# Designing a minibinder for PhoU

The target is the phosphate-specific transport system accessory protein PhoU from Gammaproteobacteria.

Target sequence: MSLESLGRHTVQMLHDVLDAFARMDLDEAVRIYREDKKVDQEYEGIVRQLMTYMMEDSRTIPSVLTALFCARSIERIGDRCQNICEYIFYFVKGQDFRHVGGDELDKLLAGKDPKE

Starting binder sequence: SRKEFQLAAIYEVGLGIYDSLVLIREMFAAKIESGSLSPKKEKKFKKYYDDVDDNLTEINKILGRIKKGELKGIAEELSKLAKKVFKLNKKVQ

Here is the predicted structure of the unmutated complex.
């Protein structure tokens, strides 16, 4: 996934999450939260690749720094998508997932009924 | 309350957009100061730098409106600014 594709996906996710937030749409929030996990992994892969380029050839430092800052600016927007999803989860389900482990959130996102 | 919750959440989005614009402005400034740009490209990047400043002014106004309790229409304005962030990000490379 390229830096351009990462940016396009992140802006679309923000648009979608703000729309879901206006409607308190839990199903859409779950979808966006899962999509954000994929985008987070891709961002981390891009950063590692850029760091490797810079370490292997110092002549790449100016272009790598530009690309890193571009990736960072996109990541700043993406972080807010996840926070909005968690706010929707809290508002709809009445639970604060910011202080619980990822396992409990994963169970909620899977839609599992613990009694049935 | 629900409105206080929504205002806090939407304010966080605005801060993310603000932070992104600050980073992009720094990147344009660094490119201009490097002395490596052709005169034509330097003039274009100075224009982009000014565009980032305009968007920083706009996001600061939106953040102030959220602090005053305004919620209606804010999400659409933030979404439009995020698209501008993406476009400017592409210009700086």
């Amino acid at each position: 996934m390229s830096l351009e594709s990462l940016g396009r996906h992140t802006v679309q996710m923000l648009h979608d999450v703000l729309d879901a937030f206006a409607r308190m749409d839990l199903d859409e929030a779950v979808r966006i939260y899962r999509e954000d996990k994929k985008v987070d992994q891709e961002y981390e892969g891009i950063v590692r690749q850029l760091m490797t380029y810079m370490m292997e050839d110092s002549r790449t430092i100016p272009s790598v720094l530009t690309a890193l800052f571009c990736a960072r600016s996109i990541e700043r927007i993406g972080d807010r998508c996840q926070n909005i999803c968690e706010y929707i989860f809290y508002f709809v389900k009445g639970q604060d997932f910011r202080h619980v482990g990822g396992d409990e959130l994963d169970k909620l996102l899977a839609g599992k009924d613990p009694k049935e | 309350s629900r409105k206080e919750f929504q205002l806090a959440a939407i304010y966080e989005v605005g801060l993310g957009i603000y932070d992104s614009l600050v980073l992009i402005r720094e990147m344009f400034a660094a490119k201009i100061e490097s002395g490596s740009l052709s005169p034509k490209k330097e003039k274009k990047f100075k224009k982009y730098y000014d565009d980032v400043d305009d968007n920083l002014t706009e996001i600061n106004k939106i953040l102030g409106r959220i602090k005053k309790g305004e919620l209606k229409g804010i999400a659409e304005e933030l979404s439009k600014l995020a698209k501008k962030v993406f476009k400017l990000n592409k210009k700086v490379q």

Every structure and binding effect described here is predicted by computation, not measured.

## Design 1: L23W and V85W

What happens when the starting binder takes two bulky tryptophans, L23W in helix 1 and V85W in helix 3?

Prediction: The pair is predicted to be neutral, so the starting binder remains the current lead. Binder position 23 trades target R72 and S73 for F69, while position 85 extends its reach from target I77 to V11, S73 and I74. Meanwhile, binder S20 loses its hydrogen bond to the target S73 backbone, and binder M27 leaves target C70. Gains and losses may cancel.

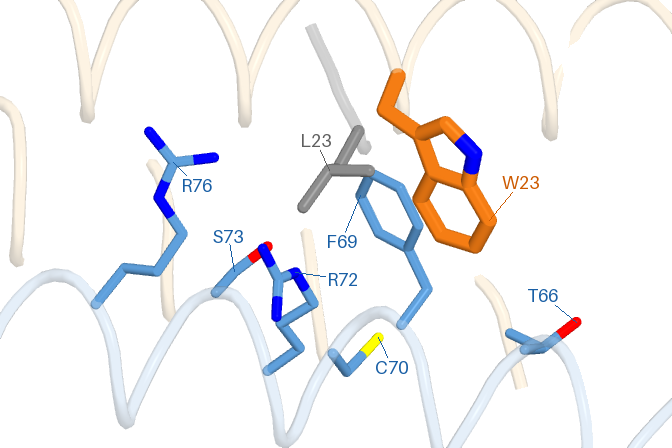
L23W beside target F69, R72 and S73, with the old side chain gray, the new one orange and target residues blue. In every panel, a dashed line is a polar contact in that particular model; a bond that most other predictions lack is treated as absent in the text.

## Design 2: L23H and K83Q

How does the binder fare with polar replacements, L23H in helix 1 and K83Q in helix 3?

Prediction: This design scores below the current lead. Binder L23 lies against target R72 and S73, and binder K83 against target V11, but the variant cannot be placed reliably. Histidine may be a poor substitute for leucine's nonpolar surface, though either mutation could be responsible.

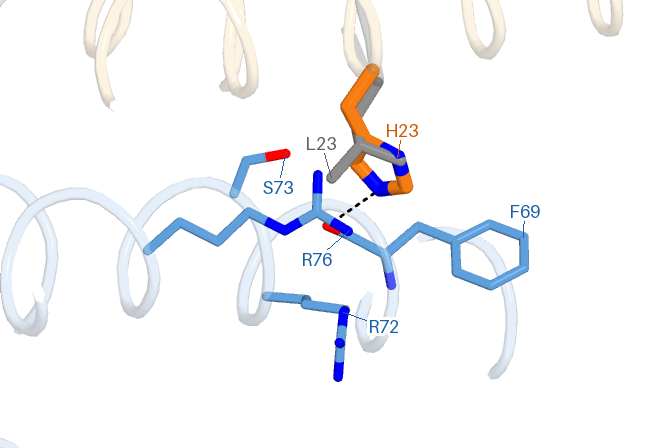
L23H with target F69, R72, S73 and R76.

## Design 3: R2N

Does it matter if R2N shortens and neutralizes a side chain at the start of binder helix 1?

Prediction: Predicted affinity holds steady, and the current lead stays. Asparagine touches target F91 just as arginine does, suggesting that this contact needs neither length nor positive charge.

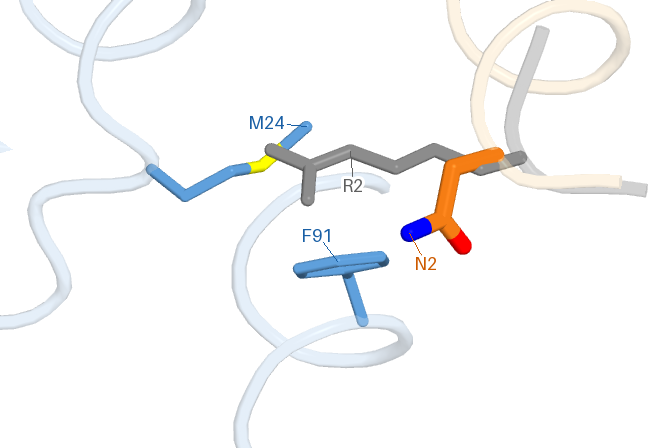
R2N near target M24 and F91.

## Design 4: A75G

What comes of removing a methyl group from binder helix 3 with A75G?

Prediction: The design scores about level with the current lead and is not kept. Alanine rests against target L18, whereas glycine only grazes it. That small hydrophobic contact appears to contribute little.

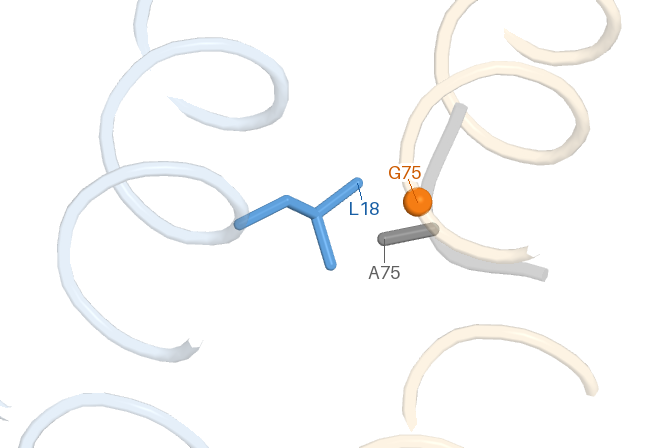
A75G next to target L18.

## Design 5: S20R and L78Y

How do two larger side chains fare, S20R in binder helix 1 and L78Y in helix 3?

Prediction: Predicted affinity falls sharply. In the current lead, binder S20 nestles against target S73 and I77 and hydrogen-bonds to the S73 backbone, while binder L78 just brushes target L18. The variant has no dependable binding arrangement. Arginine may be too large for serine's niche, but the tyrosine could also contribute.

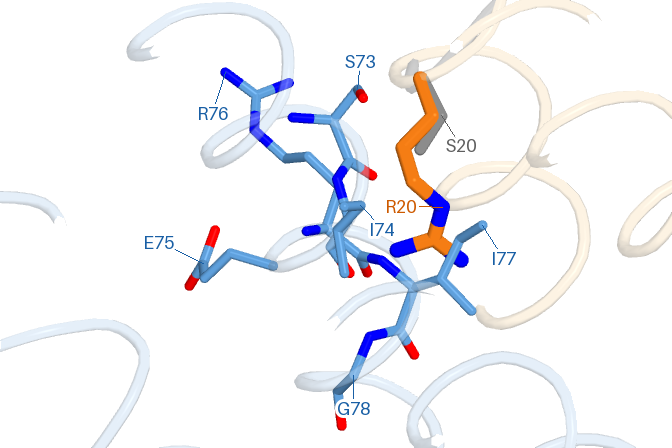
S20R, overlaid on the earlier design's pose, with target S73, I74, R76 and I77.

## Design 6: D19E and K83L

What if D19E lengthens an acid in binder helix 1 while K83L removes a charge from helix 3?

Prediction: Together they are predicted to diminish binding. Beforehand, binder D19 is at the fringe of target R76, and binder K83 contacts target V11. Glutamate near arginine and leucine near valine both sound compatible, yet the variant's placement is uncertain, and the contacts do not explain the decline.

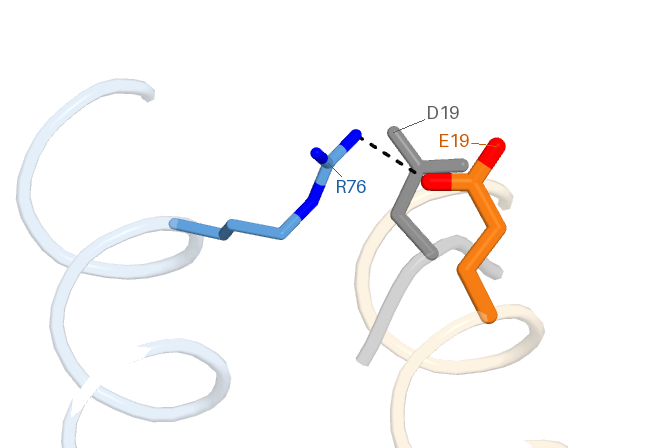
D19E near target R76.

## Design 7: I17F and A82G

What follows from adding an aromatic ring to binder helix 1 with I17F and trimming helix 3 with A82G?

Prediction: The predicted effect is strongly negative. Both original residues lightly touch target L14, and binder A82 also skims target V11. No trustworthy arrangement emerges for the variant. Phenylalanine might crowd this area, or glycine might loosen the helix; the pair cannot distinguish these possibilities.

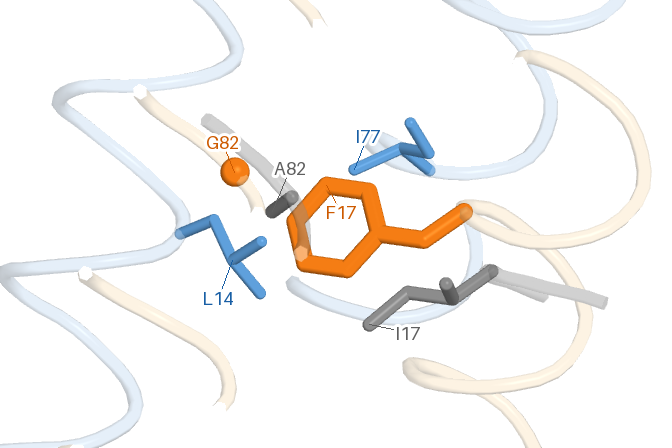
I17F and A82G with target L14 and I77.

## Design 8: A9M

How does binder helix 1 respond to the longer, flexible side chain of A9M?

Prediction: The mutation is predicted to be neutral and is set aside. Methionine keeps alanine's contacts with target F21 and Y87 and also reaches I84. There seems to be room here, but little reward for filling it.

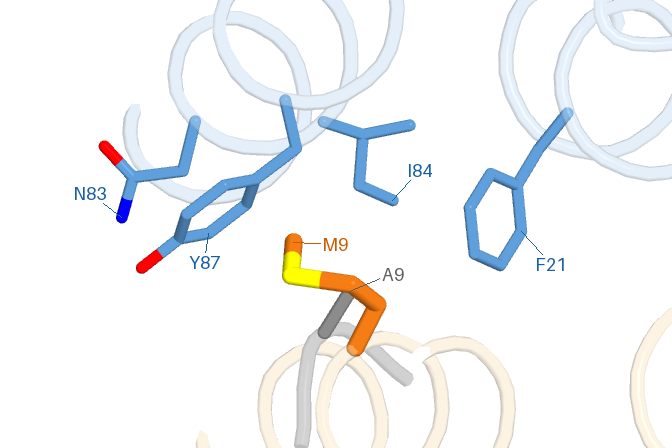
A9M among target F21, N83, I84 and Y87.

## Design 9: K90L

What does K90L do by replacing a positive charge with a hydrophobic group late in binder helix 3?

Prediction: Predicted affinity rises, and this design becomes the current lead. Both side chains lie against target E4, while binder V85 loses contact with target I77. The lysine forms no salt bridge with E4 in the model, so there is none to sacrifice. Leucine may fit better against the glutamate's carbon chain, although the contacts alone do not establish why it helps.

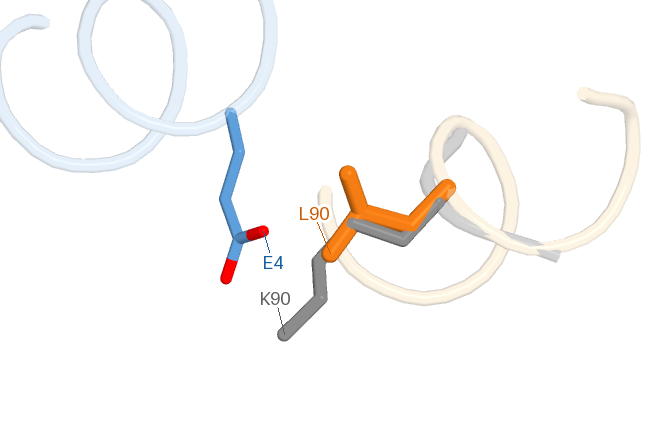
K90L beside target E4.

## Design 10: D19R and E76L

What is the effect of replacing two binder acids, with D19R in helix 1 and E76L in helix 3?

Prediction: The pair is predicted to be deleterious. Binder D19 sits loosely by target R76 and R80, and arginine brings a like charge close to R80. Binder position 76 makes no consistent target contact in either form. Elsewhere, binder E12 loses its backbone hydrogen bond with target R80, and binder S20 and N89 lose target I77 and I74, respectively. Repulsion is plausible, but D19R is not tested alone.

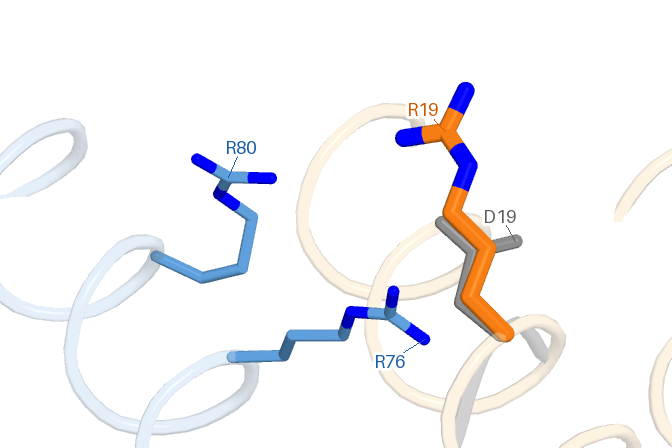
D19R with target R76 and R80.

## Design 11: E12G

What happens when E12G removes an acidic side chain from binder helix 1 altogether?

Prediction: The mutation is predicted to boost binding and joins K90L in the current lead. The glutamate's salt bridge with target R80 disappears, but the backbone hydrogen bond remains. Binder D19 now settles against target R76, and binder V85 regains target I77. Removing bulk may let the helices seat better, outweighing the lost charge pair.

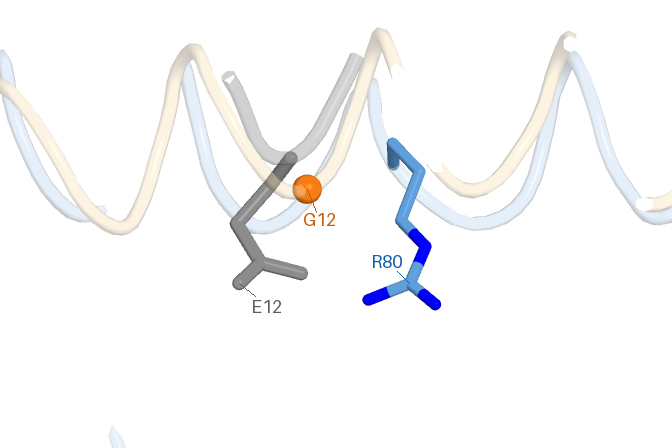
E12G beside target R80.

## Design 12: A9N and G12W

How does binder helix 1 fare with a polar amide from A9N and a large ring from G12W?

Prediction: This design scores far below the current lead. There, binder A9 lightly contacts target N83, I84 and Y87, and the G12 backbone hydrogen-bonds with target R80. The variant's position on the target is unresolved. Crowding by tryptophan would fit the preceding result, though asparagine may also suit its largely hydrophobic surroundings poorly.

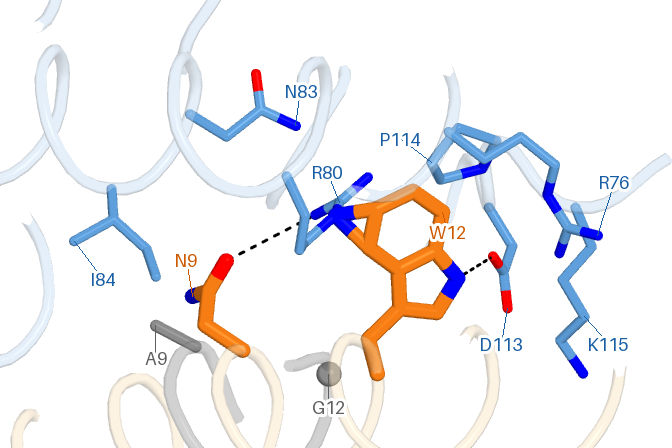
G12W and A9N with target R76, R80, N83 and I84.

## Design 13: L7I and A75G

What results from pairing L7I, which shifts a side-chain branch in binder helix 1, with A75G in helix 3?

Prediction: The predicted effect is positive, and both mutations enter the current lead. Binder position 7 has no lasting target contact before or after, and position 75 only brushes target L18 either way. Binder F86 gains contact with target E4, while binder G12 loses its hydrogen bond with target R80 and binder S20 leaves target I77. A75G alone is neutral in design 4, which hints at L7I, but the background differs and the contacts offer no clear explanation.

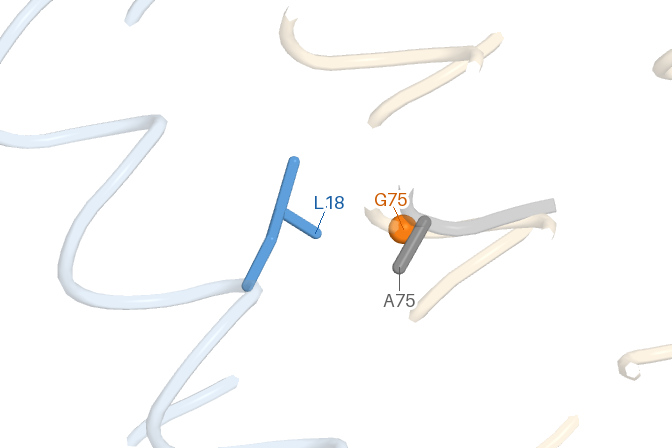
A75G alongside target L18.

## Design 14: G12E

What if G12E returns the original glutamate to binder helix 1?

Prediction: Predicted affinity falls steeply, so glycine stays. Glycine scarcely contacts target R80; glutamate restores the backbone hydrogen bond but not the salt bridge. Binder A9 gains target F21 and Y87, and binder S20 regains target I77, but binder R2 loses target Y87 and Y90. Added contacts evidently need not help. With designs 11 and 12, this suggests that position 12 is best left without bulk.

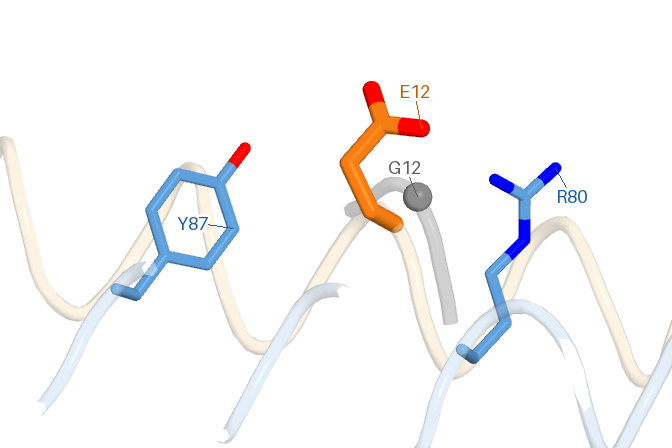
G12E with target R80 and Y87.

## Design 15: R2N and K83E

How does the binder respond to losing two positive charges, through R2N in helix 1 and K83E in helix 3?

Prediction: Predicted binding is essentially unchanged, and neither mutation is kept. Binder R2 lies against target Y87, Y90 and F91; asparagine retains F91, hydrogen-bonds to Y87 and loses Y90. Binder position 83 touches target V11 with either charge, perhaps because both side chains offer a nonpolar stem.

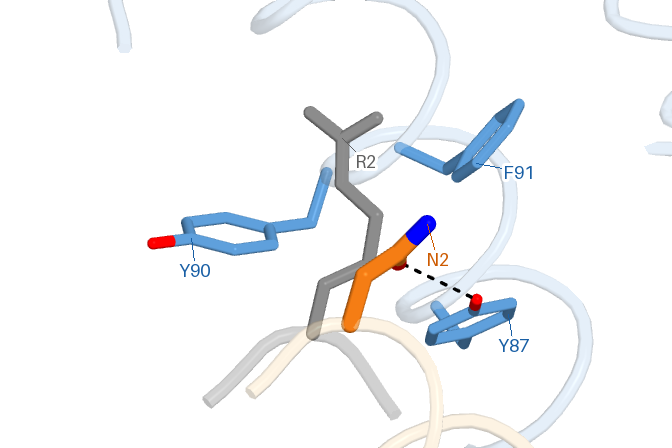
R2N near target Y87, Y90 and F91.

## Design 16: G16A and N89M

What comes of adding a methyl group to binder helix 1 with G16A and replacing an amide in helix 3 with N89M?

Prediction: The pair is predicted to be beneficial and gives a new current lead. Binder position 16 shifts its glancing contacts from target R76 and I77 to I77 and R80. Methionine keeps asparagine's contacts with target C70 and I74 but gives up hydrogen bonds to S73 and the C70 backbone.

Helix 1 also resettles: binder R2, F5 and A9 gain target M24, F91 and F21, respectively, while binder R2 and Q6 leave target Y87, and R2 also leaves Y90. Alanine may steady the helix and methionine may suit its nonpolar neighbors, but neither is tested separately.

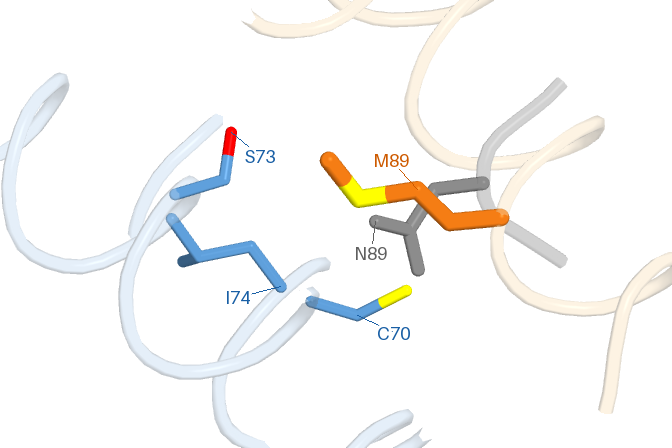
N89M with target C70, S73 and I74.

## Design 17: A9L

What does a branched hydrophobic side chain, introduced by A9L, do in binder helix 1?

Prediction: The design scores on a par with the current lead, so alanine remains. Leucine keeps target F21 and Y87 and adds N83, while binder R2 and F5 lose target M24 and F91, respectively. As with methionine, extra bulk seems tolerated without benefit.

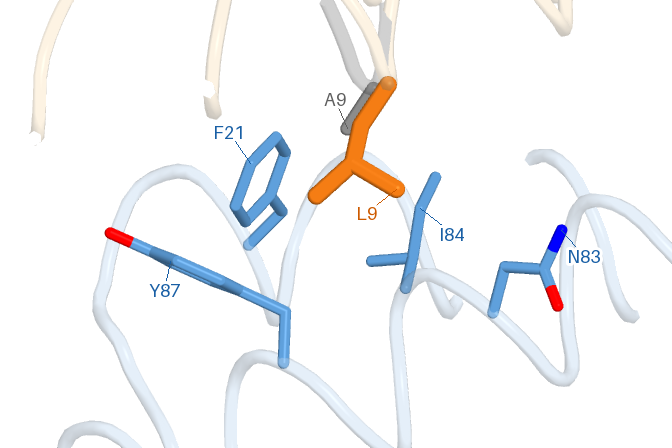
A9L among target F21, N83, I84 and Y87.

## What the predictions favor

The best design overall is design 16, carrying L7I, E12G, G16A, A75G, N89M and K90L. It scores far above the starting binder, and its interface is predicted with confidence.

Final binder sequence: SRKEFQIAAIYGVGLAIYDSLVLIREMFAAKIESGSLSPKKEKKFKKYYDDVDDNLTEINKILGRIKKGELKGIGEELSKLAKKVFKLMLKVQ

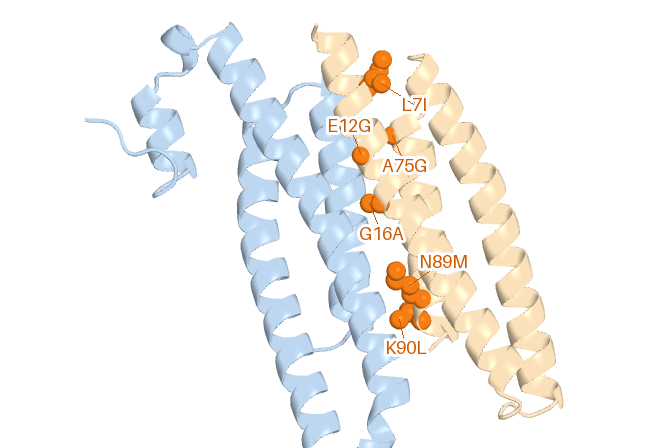
The final complex, with the target pale blue, the binder pale orange and side chains that differ from the start as orange spheres.

The predictions favor a largely hydrophobic interface carried by binder helices 1 and 3. On helix 1, R2, F5, Q6, A9 and I10 cover the target patch formed by F21, M24, Y87 and F91. Alanine suffices at position 9, and position 2 tolerates asparagine. Farther along, binder V13 meets target L14 and R80, the small polar S20 hydrogen-bonds to target S73, and the nonpolar L23 and M27 cover target F69, with M27 also reaching T66 and C70.

On helix 3, the aromatic F86 spans target E4, G7, R8 and V11, although alternatives are untested. Leucine is favored over lysine at binder position 90, beside target E4. Methionine at 89, against target C70 and I74, is favored together with alanine at 16.

Near target R80, the clearest preference is for glycine at binder position 12, even at the cost of a salt bridge, so glutamate there is to be avoided. Tryptophan at 12, phenylalanine at 17, either arginine or glutamate at 19, arginine at 20 and histidine at 23 also warrant caution, though each appears only in a pair predicted to weaken binding.